# Binder design against a Bradyrhizobium EAL domain-containing protein

The target is an EAL domain-containing protein from Bradyrhizobium, possibly a single domain of it.

Target sequence: MRKSPSIIPAADRLDRDMHFVLEDFSTGPAWRETDEDSTDFRTLISDLLSGQYSHPIRVVALNPLEGWSRDASEDVAQELEQRVAEGFEVTEPVREFIERFTGRPIGVQLLLPLRDF

Starting binder: MAKIELKKDPEDDGAAFEIKKDDGDYELIIYINKDGKARLETLDKDGKEISEDTLKNIIKLLEPIKVFLQ

Here is the predicted structure of the unmutated complex.
């Protein structure tokens, strides 16, 4: 008996807001392969906070059934910034991601640098 | 647990949306090339059909993703 090929996913598997992370691997930028049940916003935030992504550079959100995609990097960075303000620690690459997409420093506010010109 | 991947297609300057099982079998592969033509690369319609509207929506996703692969 021959194993059948994969079955096309049901529509309810495709009517979800999915999030994918572009990561800077040693071989170059590539999108991180993601478990189907770990693509939601809250799980993505948790995975970023726990260090599952070494060098995140961008986040895309999409919903296949609704037929949209967008750059979600700012939304993700704002949520991560809020979590750091609540006491979560982040890796240096995640801190740089937050700073890039919010435009605000993280962790450098202990030095309130006013420069004299 | 099935895994989902977005990719740039290196040969056609296109994009792909792939759903894979852990054993390496694909559930779905949709590629869109630089000319906007899509293709389904696996035979995973065994007794189930994805609607024409859903397929069109997935194809529309892939064009914007190409700009994020740079």
């Amino acid at each position: 008996m021959r194993k059948s090929p994969s079955i096309i996913p049901a529509a309810d598997r495709l009517d979800r807001d999915m999030h994918f992370v572009l990561e800077d691997f040693s071989t170059g930028p590539a999108w991180r392969e993601t478990d189907e049940d770990s693509t939601d916003f809250r799980t993505l935030i948790s995975d970023l906070l726990s260090g599952q992504y070494s060098h995140p550079i961008r986040v895309v959100a999409l919903n296949p059934l609704e037929g949209w995609s967008r750059d979600a990097s700012e939304d993700v960075a704002q949520e991560l910034e809020q979590r750091v303000a609540e006491g979560f620690e982040v890796t240096e690459p995640v801190r740089e991601f937050i700073e890039r997409f919010t435009g605000r420093p993280i962790g450098v506010q202990l030095l309130l640098p006013l420069r004299d010109f | 647990m099935a895994k989902i991947e977005l990719k740039k297609d290196p040969e056609d300057d296109g994009a792909a949306f792939e759903i894979k099982k852990d054993d390496g079998d694909y559930e779905l592969i949709i590629y869109i090339n630089k000319d906007g033509k899509a293709r389904l690369e696996t035979l995973d319609k065994d007794g189930k059909e994805i609607s024409e509207d859903t397929l069109k929506n997935i194809i529309k996703l892939l064009e914007p993703i190409k700009v994020f692969l740079q």

All structures and effects on binding described here are computational predictions, not laboratory measurements.

## Round 1

The binder's first strand receives the swap Ile4 to Lys. Ile4 rests against target Met18, Phe20 and Glu36, and forms a backbone hydrogen bond with Thr34. Predicted affinity is essentially unchanged, so the starting binder remains the working design. The variant docks differently, with no steady partner for Lys4, and the contacts do not explain the tie.

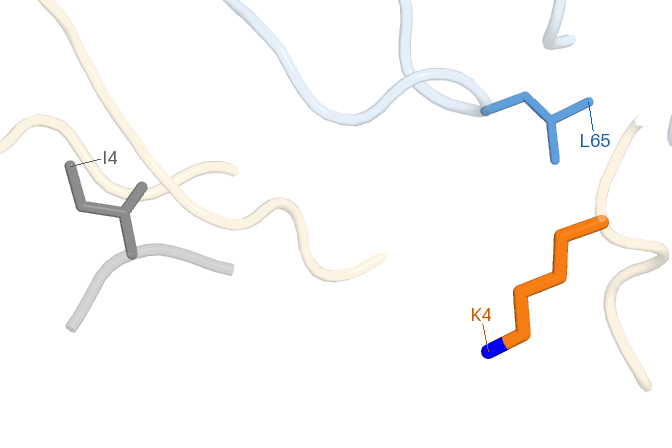
Ile4 to Lys near target Leu65, with the old binder overlaid on the new pose (old side chain gray, new orange, target blue). Each close-up shows one of several predicted models, with close polar atoms joined by dashes; some don't hold up in repeat predictions, and the text doesn't count them.

## Round 2

The binder swaps are Ile19 to Met, Glu27 to Gly and Asp44 to Thr. Ile19 grazes target Arg13 and Leu14, Glu27 forms a salt bridge with Arg13, and Asp44 has no steady partner. Predicted affinity decreases. No reliable pose emerges, perhaps because glycine removes the bridge and loosens the third strand.

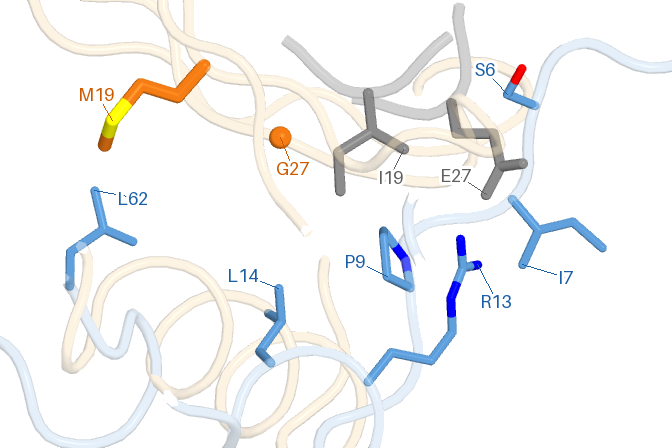
Ile19 to Met and Glu27 to Gly, overlaid on the earlier pose near target Arg13 and Leu14.

## Round 3

This round combines Glu5 to Val, Leu6 to Ile and Pro64 to Phe. Binder Glu5 lies against the like-charged target Glu33, Leu6 meets Phe20, Trp31 and Leu62, and helical Pro64 skims Ser69. The modelled interface improves, and this becomes the working design.

Val5 still touches target Glu33, Ile6 retains Phe20 and Trp31, and Phe64 covers Val60, Ser69 and Arg70. Relief of repulsion, strand-favoring side chains and broader helix packing may all contribute, but none is isolated.

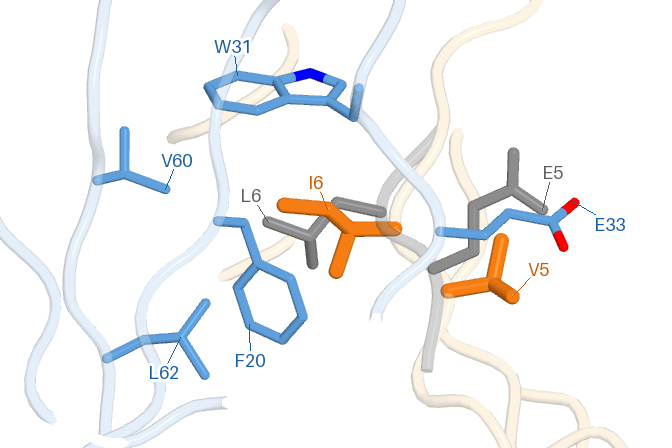
Leu6 to Ile and Glu5 to Val beside target Phe20, Trp31 and Glu33.

## Round 4

Ile6 to Glu alters the binder residue lying against target Phe20 and Trp31. Predicted affinity decreases sharply. The binder adopts another pose, with Glu6 against target Ile7, probably because burying a carboxylate against aromatic rings is costly.

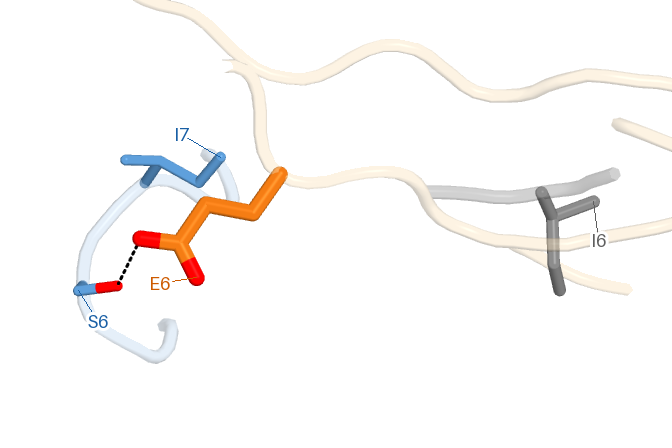
Ile6 to Glu near target Ser6 and Ile7, with the old binder overlaid on the new pose.

## Round 5

Leu69 to Glu changes a binder loop residue that only brushes target Leu22 and Trp31. The swap is predicted to improve binding and is carried forward. Glu69 rests against Trp31 and hydrogen-bonds to it, suggesting that a polar partner for the indole NH serves better than a glancing nonpolar contact.

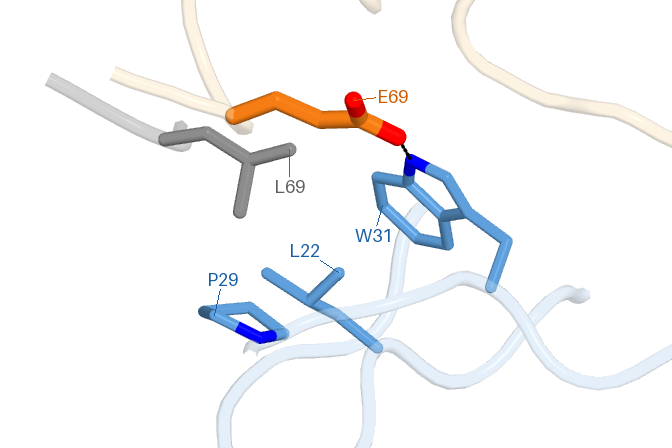
Leu69 to Glu beside target Leu22, Pro29 and Trp31.

## Round 6

The binder receives Lys20 to Glu, Lys48 to Ile and Ser51 to Arg. Lys20 forms a salt bridge with target Glu33, while the two loop residues lack steady partners. The modelled interface deteriorates. Ile48 reaches target Ile8 and Arg51 grazes Leu65, but Glu20 now faces a like charge in Glu33. That repulsion is a plausible cause, alongside the loss of binder Glu69's hydrogen bond.

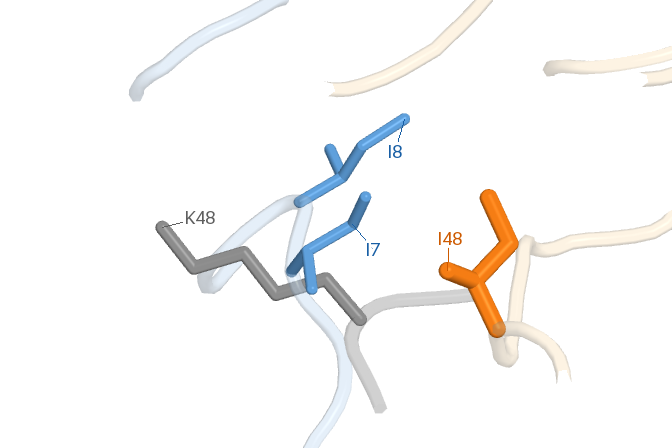
Lys48 to Ile near target Ile7 and Ile8, with the old binder overlaid on the new pose.

## Round 7

Leu61 to Val shortens a binder helix residue that contacts target Leu62 and Pro64. Predicted affinity increases, and the working design takes up the swap. Val61 meets target Leu62 and Gly67, while binder Asn57 trades a hydrogen bond to Pro64's backbone for packing against Leu65 and Glu66. A side chain branched nearer the backbone may let the helix settle better against this loop.

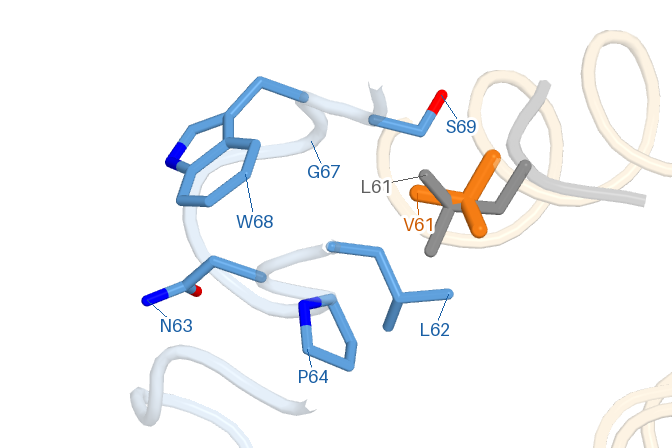
Leu61 to Val beside target Leu62, Pro64 and Gly67.

## Round 8

Ile4 to Lys returns in the current working design, where Ile4 contacts target Phe20 and Glu36 and pairs with Thr34's backbone. The swap is predicted to impair binding severely. The pose changes, and Lys4 again lacks a steady partner. The contrast with round 1 suggests that a more developed interface has more to lose.

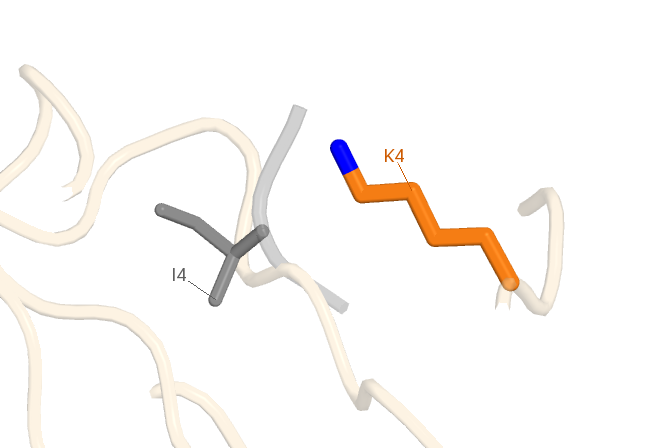
Ile4 to Lys, with the old binder overlaid on the new pose and no target residue close enough to draw.

## Round 9

Ala15 to Leu, Ile50 to Leu and Ile65 to Leu come together. Binder Ala15 has no steady contact, Ile50 skims target Leu14, and Ile65 touches Val60. Predicted affinity decreases. Leu15 remains unengaged, Leu50 reaches target Ala10 and Ala11, and Leu65 spans Trp31, Val60 and Leu62. Binder Phe17 loses target Pro64, but the contacts offer no clear explanation.

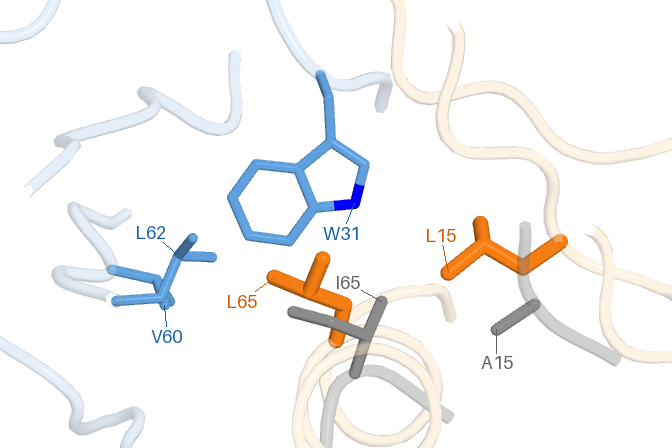
Ile65 to Leu and Ala15 to Leu, with target Trp31, Val60 and Leu62.

## Round 10

The swaps are Ile6 to Leu, Ile19 to Val and Phe64 to Leu. Binder Ile6 contacts target Phe20 and Trp31, Ile19 grazes Arg13 and Leu14, and Phe64 covers Val60, Ser69 and Arg70. The modelled interface deteriorates greatly. The binder cannot be placed reliably. Since the starting design accommodates Leu6, losing the aromatic ring is a plausible, though unisolated, cause.

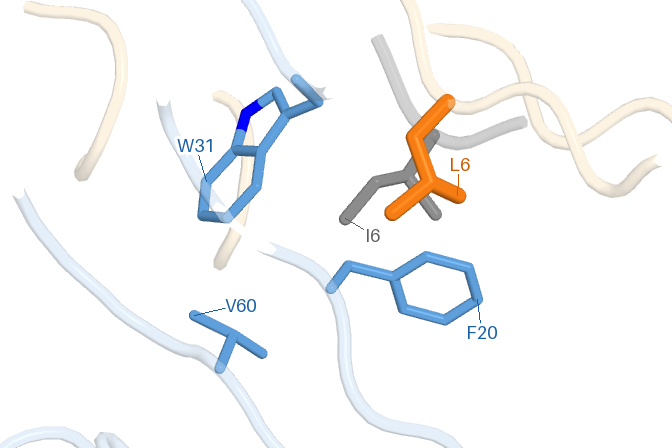
Ile6 to Leu with target Phe20, Trp31 and Val60.

## Round 11

This variant carries Glu27 to Pro, Leu28 to Phe and Thr54 to Asn. Binder Glu27 pairs with target Arg13, Leu28 has no steady partner, and Thr54 touches Leu65. Predicted affinity decreases steeply. In a shifted pose, Phe28 reaches target Leu14 and Asn54 keeps Leu65, but Pro27 only brushes Arg13. Proline removes the salt bridge and probably disturbs the strand.

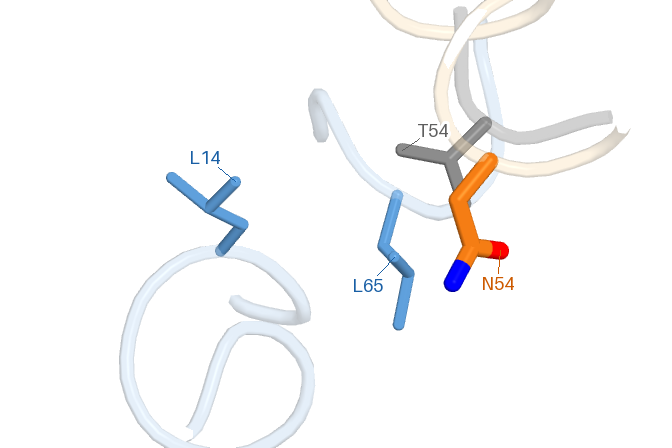
Thr54 to Asn with target Leu14 and Leu65.

## Round 12

Ile4 to Val accompanies Glu27 to Asp and Phe64 to Asp. Binder Ile4 engages target Phe20, Thr34 and Glu36, Glu27 pairs with Arg13, and Phe64 covers Val60, Ser69 and Arg70. The combination is predicted to impair binding greatly. Val4 and Asp27 preserve their predecessors' contacts, whereas Asp64 keeps only target Ser69, adding a hydrogen bond there. Lost aromatic packing is therefore the likeliest explanation.

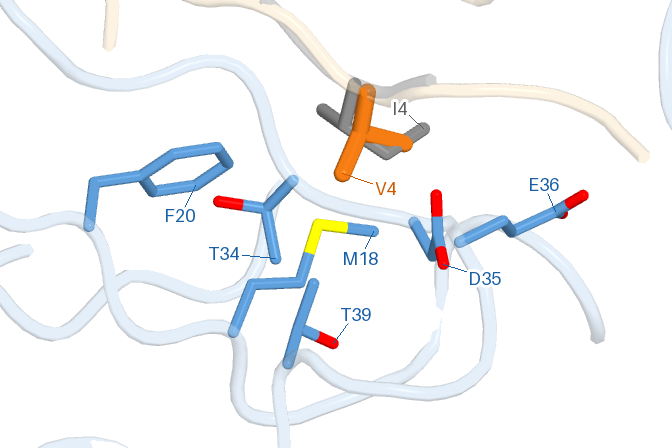
Ile4 to Val beside target Phe20, Thr34 and Glu36.

## Round 13

Val61 to Ile enlarges the binder residue facing target Leu62 and Gly67. Predicted affinity holds roughly steady, and Val61 stays. Ile61 contacts target Leu62, Trp68 and Ser69. Isoleucine matches leucine in size but branches like valine, so shape may matter more than volume here.

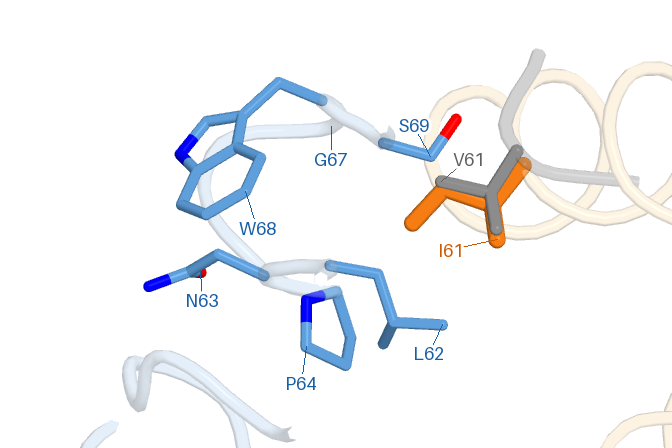
Val61 to Ile beside target Leu62, Trp68 and Ser69.

## Round 14

The binder receives Leu28 to Ala, Ile58 to Leu and Glu69 to Lys. Leu28 lacks a steady partner, and Ile58 touches target Pro64. In the current working design, Glu69 lies against target Leu22 and forms a salt bridge with Arg58. The modelled interface deteriorates severely. No dependable pose remains, possibly because Lys69 would repel Arg58, although the other swaps may contribute.

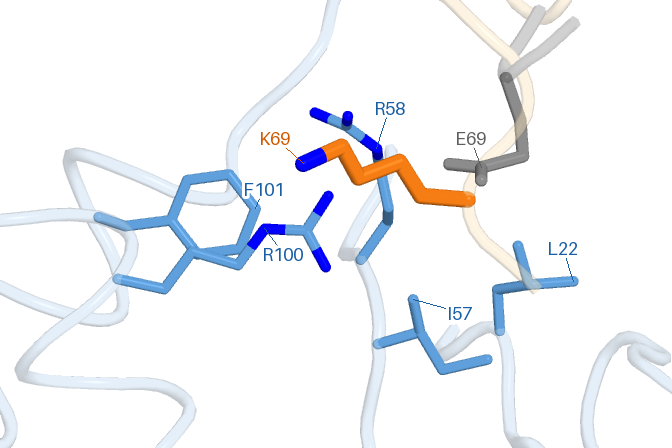
Glu69 to Lys, overlaid on the earlier pose near target Leu22 and Arg58.

## Round 15

Met1 to Lys, Phe17 to Lys and Lys48 to Phe are combined. Binder Met1 touches target Asp35 and Asp37, Phe17 contacts Leu14 and Pro64, and Lys48 now meets Pro9. Predicted affinity decreases sharply. The binder's placement becomes uncertain, perhaps because Lys17 brings a charge between nonpolar partners.

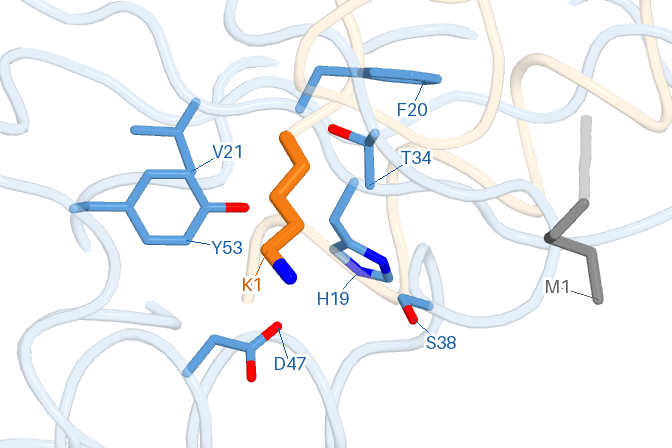
Met1 to Lys, overlaid on the earlier pose with target Phe20, Thr34 and Asp47.

## Round 16

The swaps are Ile4 to Thr, Ile6 to Trp and Glu69 to Gln. Binder Ile4 engages target Phe20, Thr34 and Glu36, Ile6 meets Phe20 and Trp31, and Glu69 contacts Leu22 and Arg58. Together they are predicted to impair binding severely. No reliable pose is found. Added polarity at position 4, bulk at 6 and lost charge at 69 could each contribute.

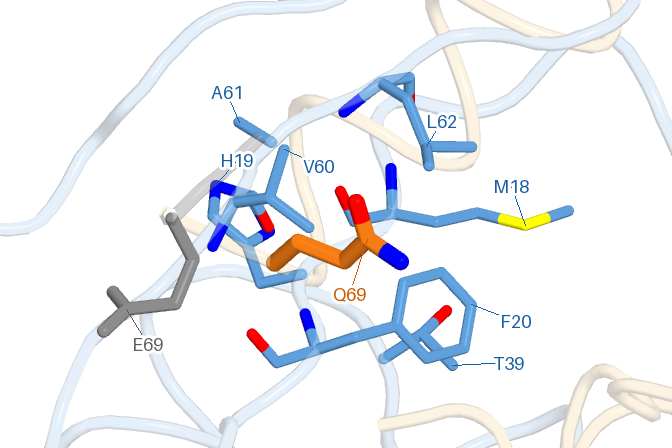
Glu69 to Gln, overlaid on the earlier pose with target Phe20, Val60 and Leu62.

## The final design and what the target favors

The best design emerges from round 7 and carries Glu5 to Val, Leu6 to Ile, Leu61 to Val, Pro64 to Phe and Leu69 to Glu. Its interface is confidently modelled, and its predicted binding is far better than the starting binder's.

Final binder: MAKIVIKKDPEDDGAAFEIKKDDGDYELIIYINKDGKARLETLDKDGKEISEDTLKNIIKVLEFIKVFEQ

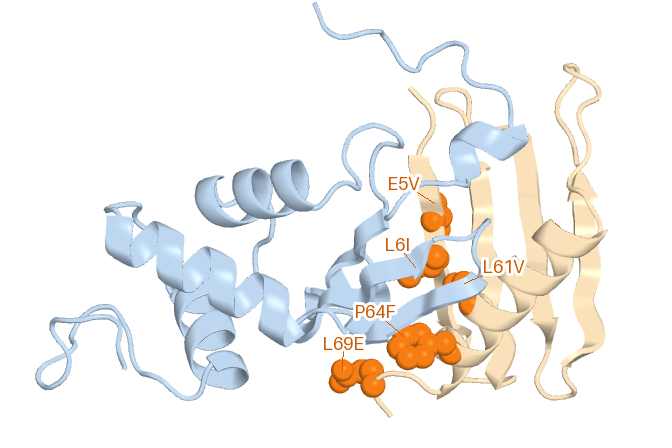
The final complex, with the target pale blue, the binder pale orange and side chains differing from the start as orange spheres.

The predictions favor a first strand that pairs with the target backbone at Thr34 and Glu36, with isoleucines at binder positions 4 and 6 covering the aromatic patch of Phe20 and Trp31. An uncharged residue at 5 appears to suit neighboring target Glu33. On the binder helix, they favor valine or isoleucine at 61 against target Leu62, and phenylalanine at 64 across Val60, Ser69 and Arg70. Binder Phe17 supplies further nonpolar contact with target Leu14 and Pro64.

Around this core, the models favor complementary charges: binder Lys20, Glu27 and Glu69 opposite target Glu33, Arg13 and Arg58, respectively. Single swaps argue against lysine at binder position 4 and glutamate at 6. Less directly, combined swaps argue against breaking the salt bridges, placing glycine or proline at 27, and removing the aromatic rings at 17 and 64.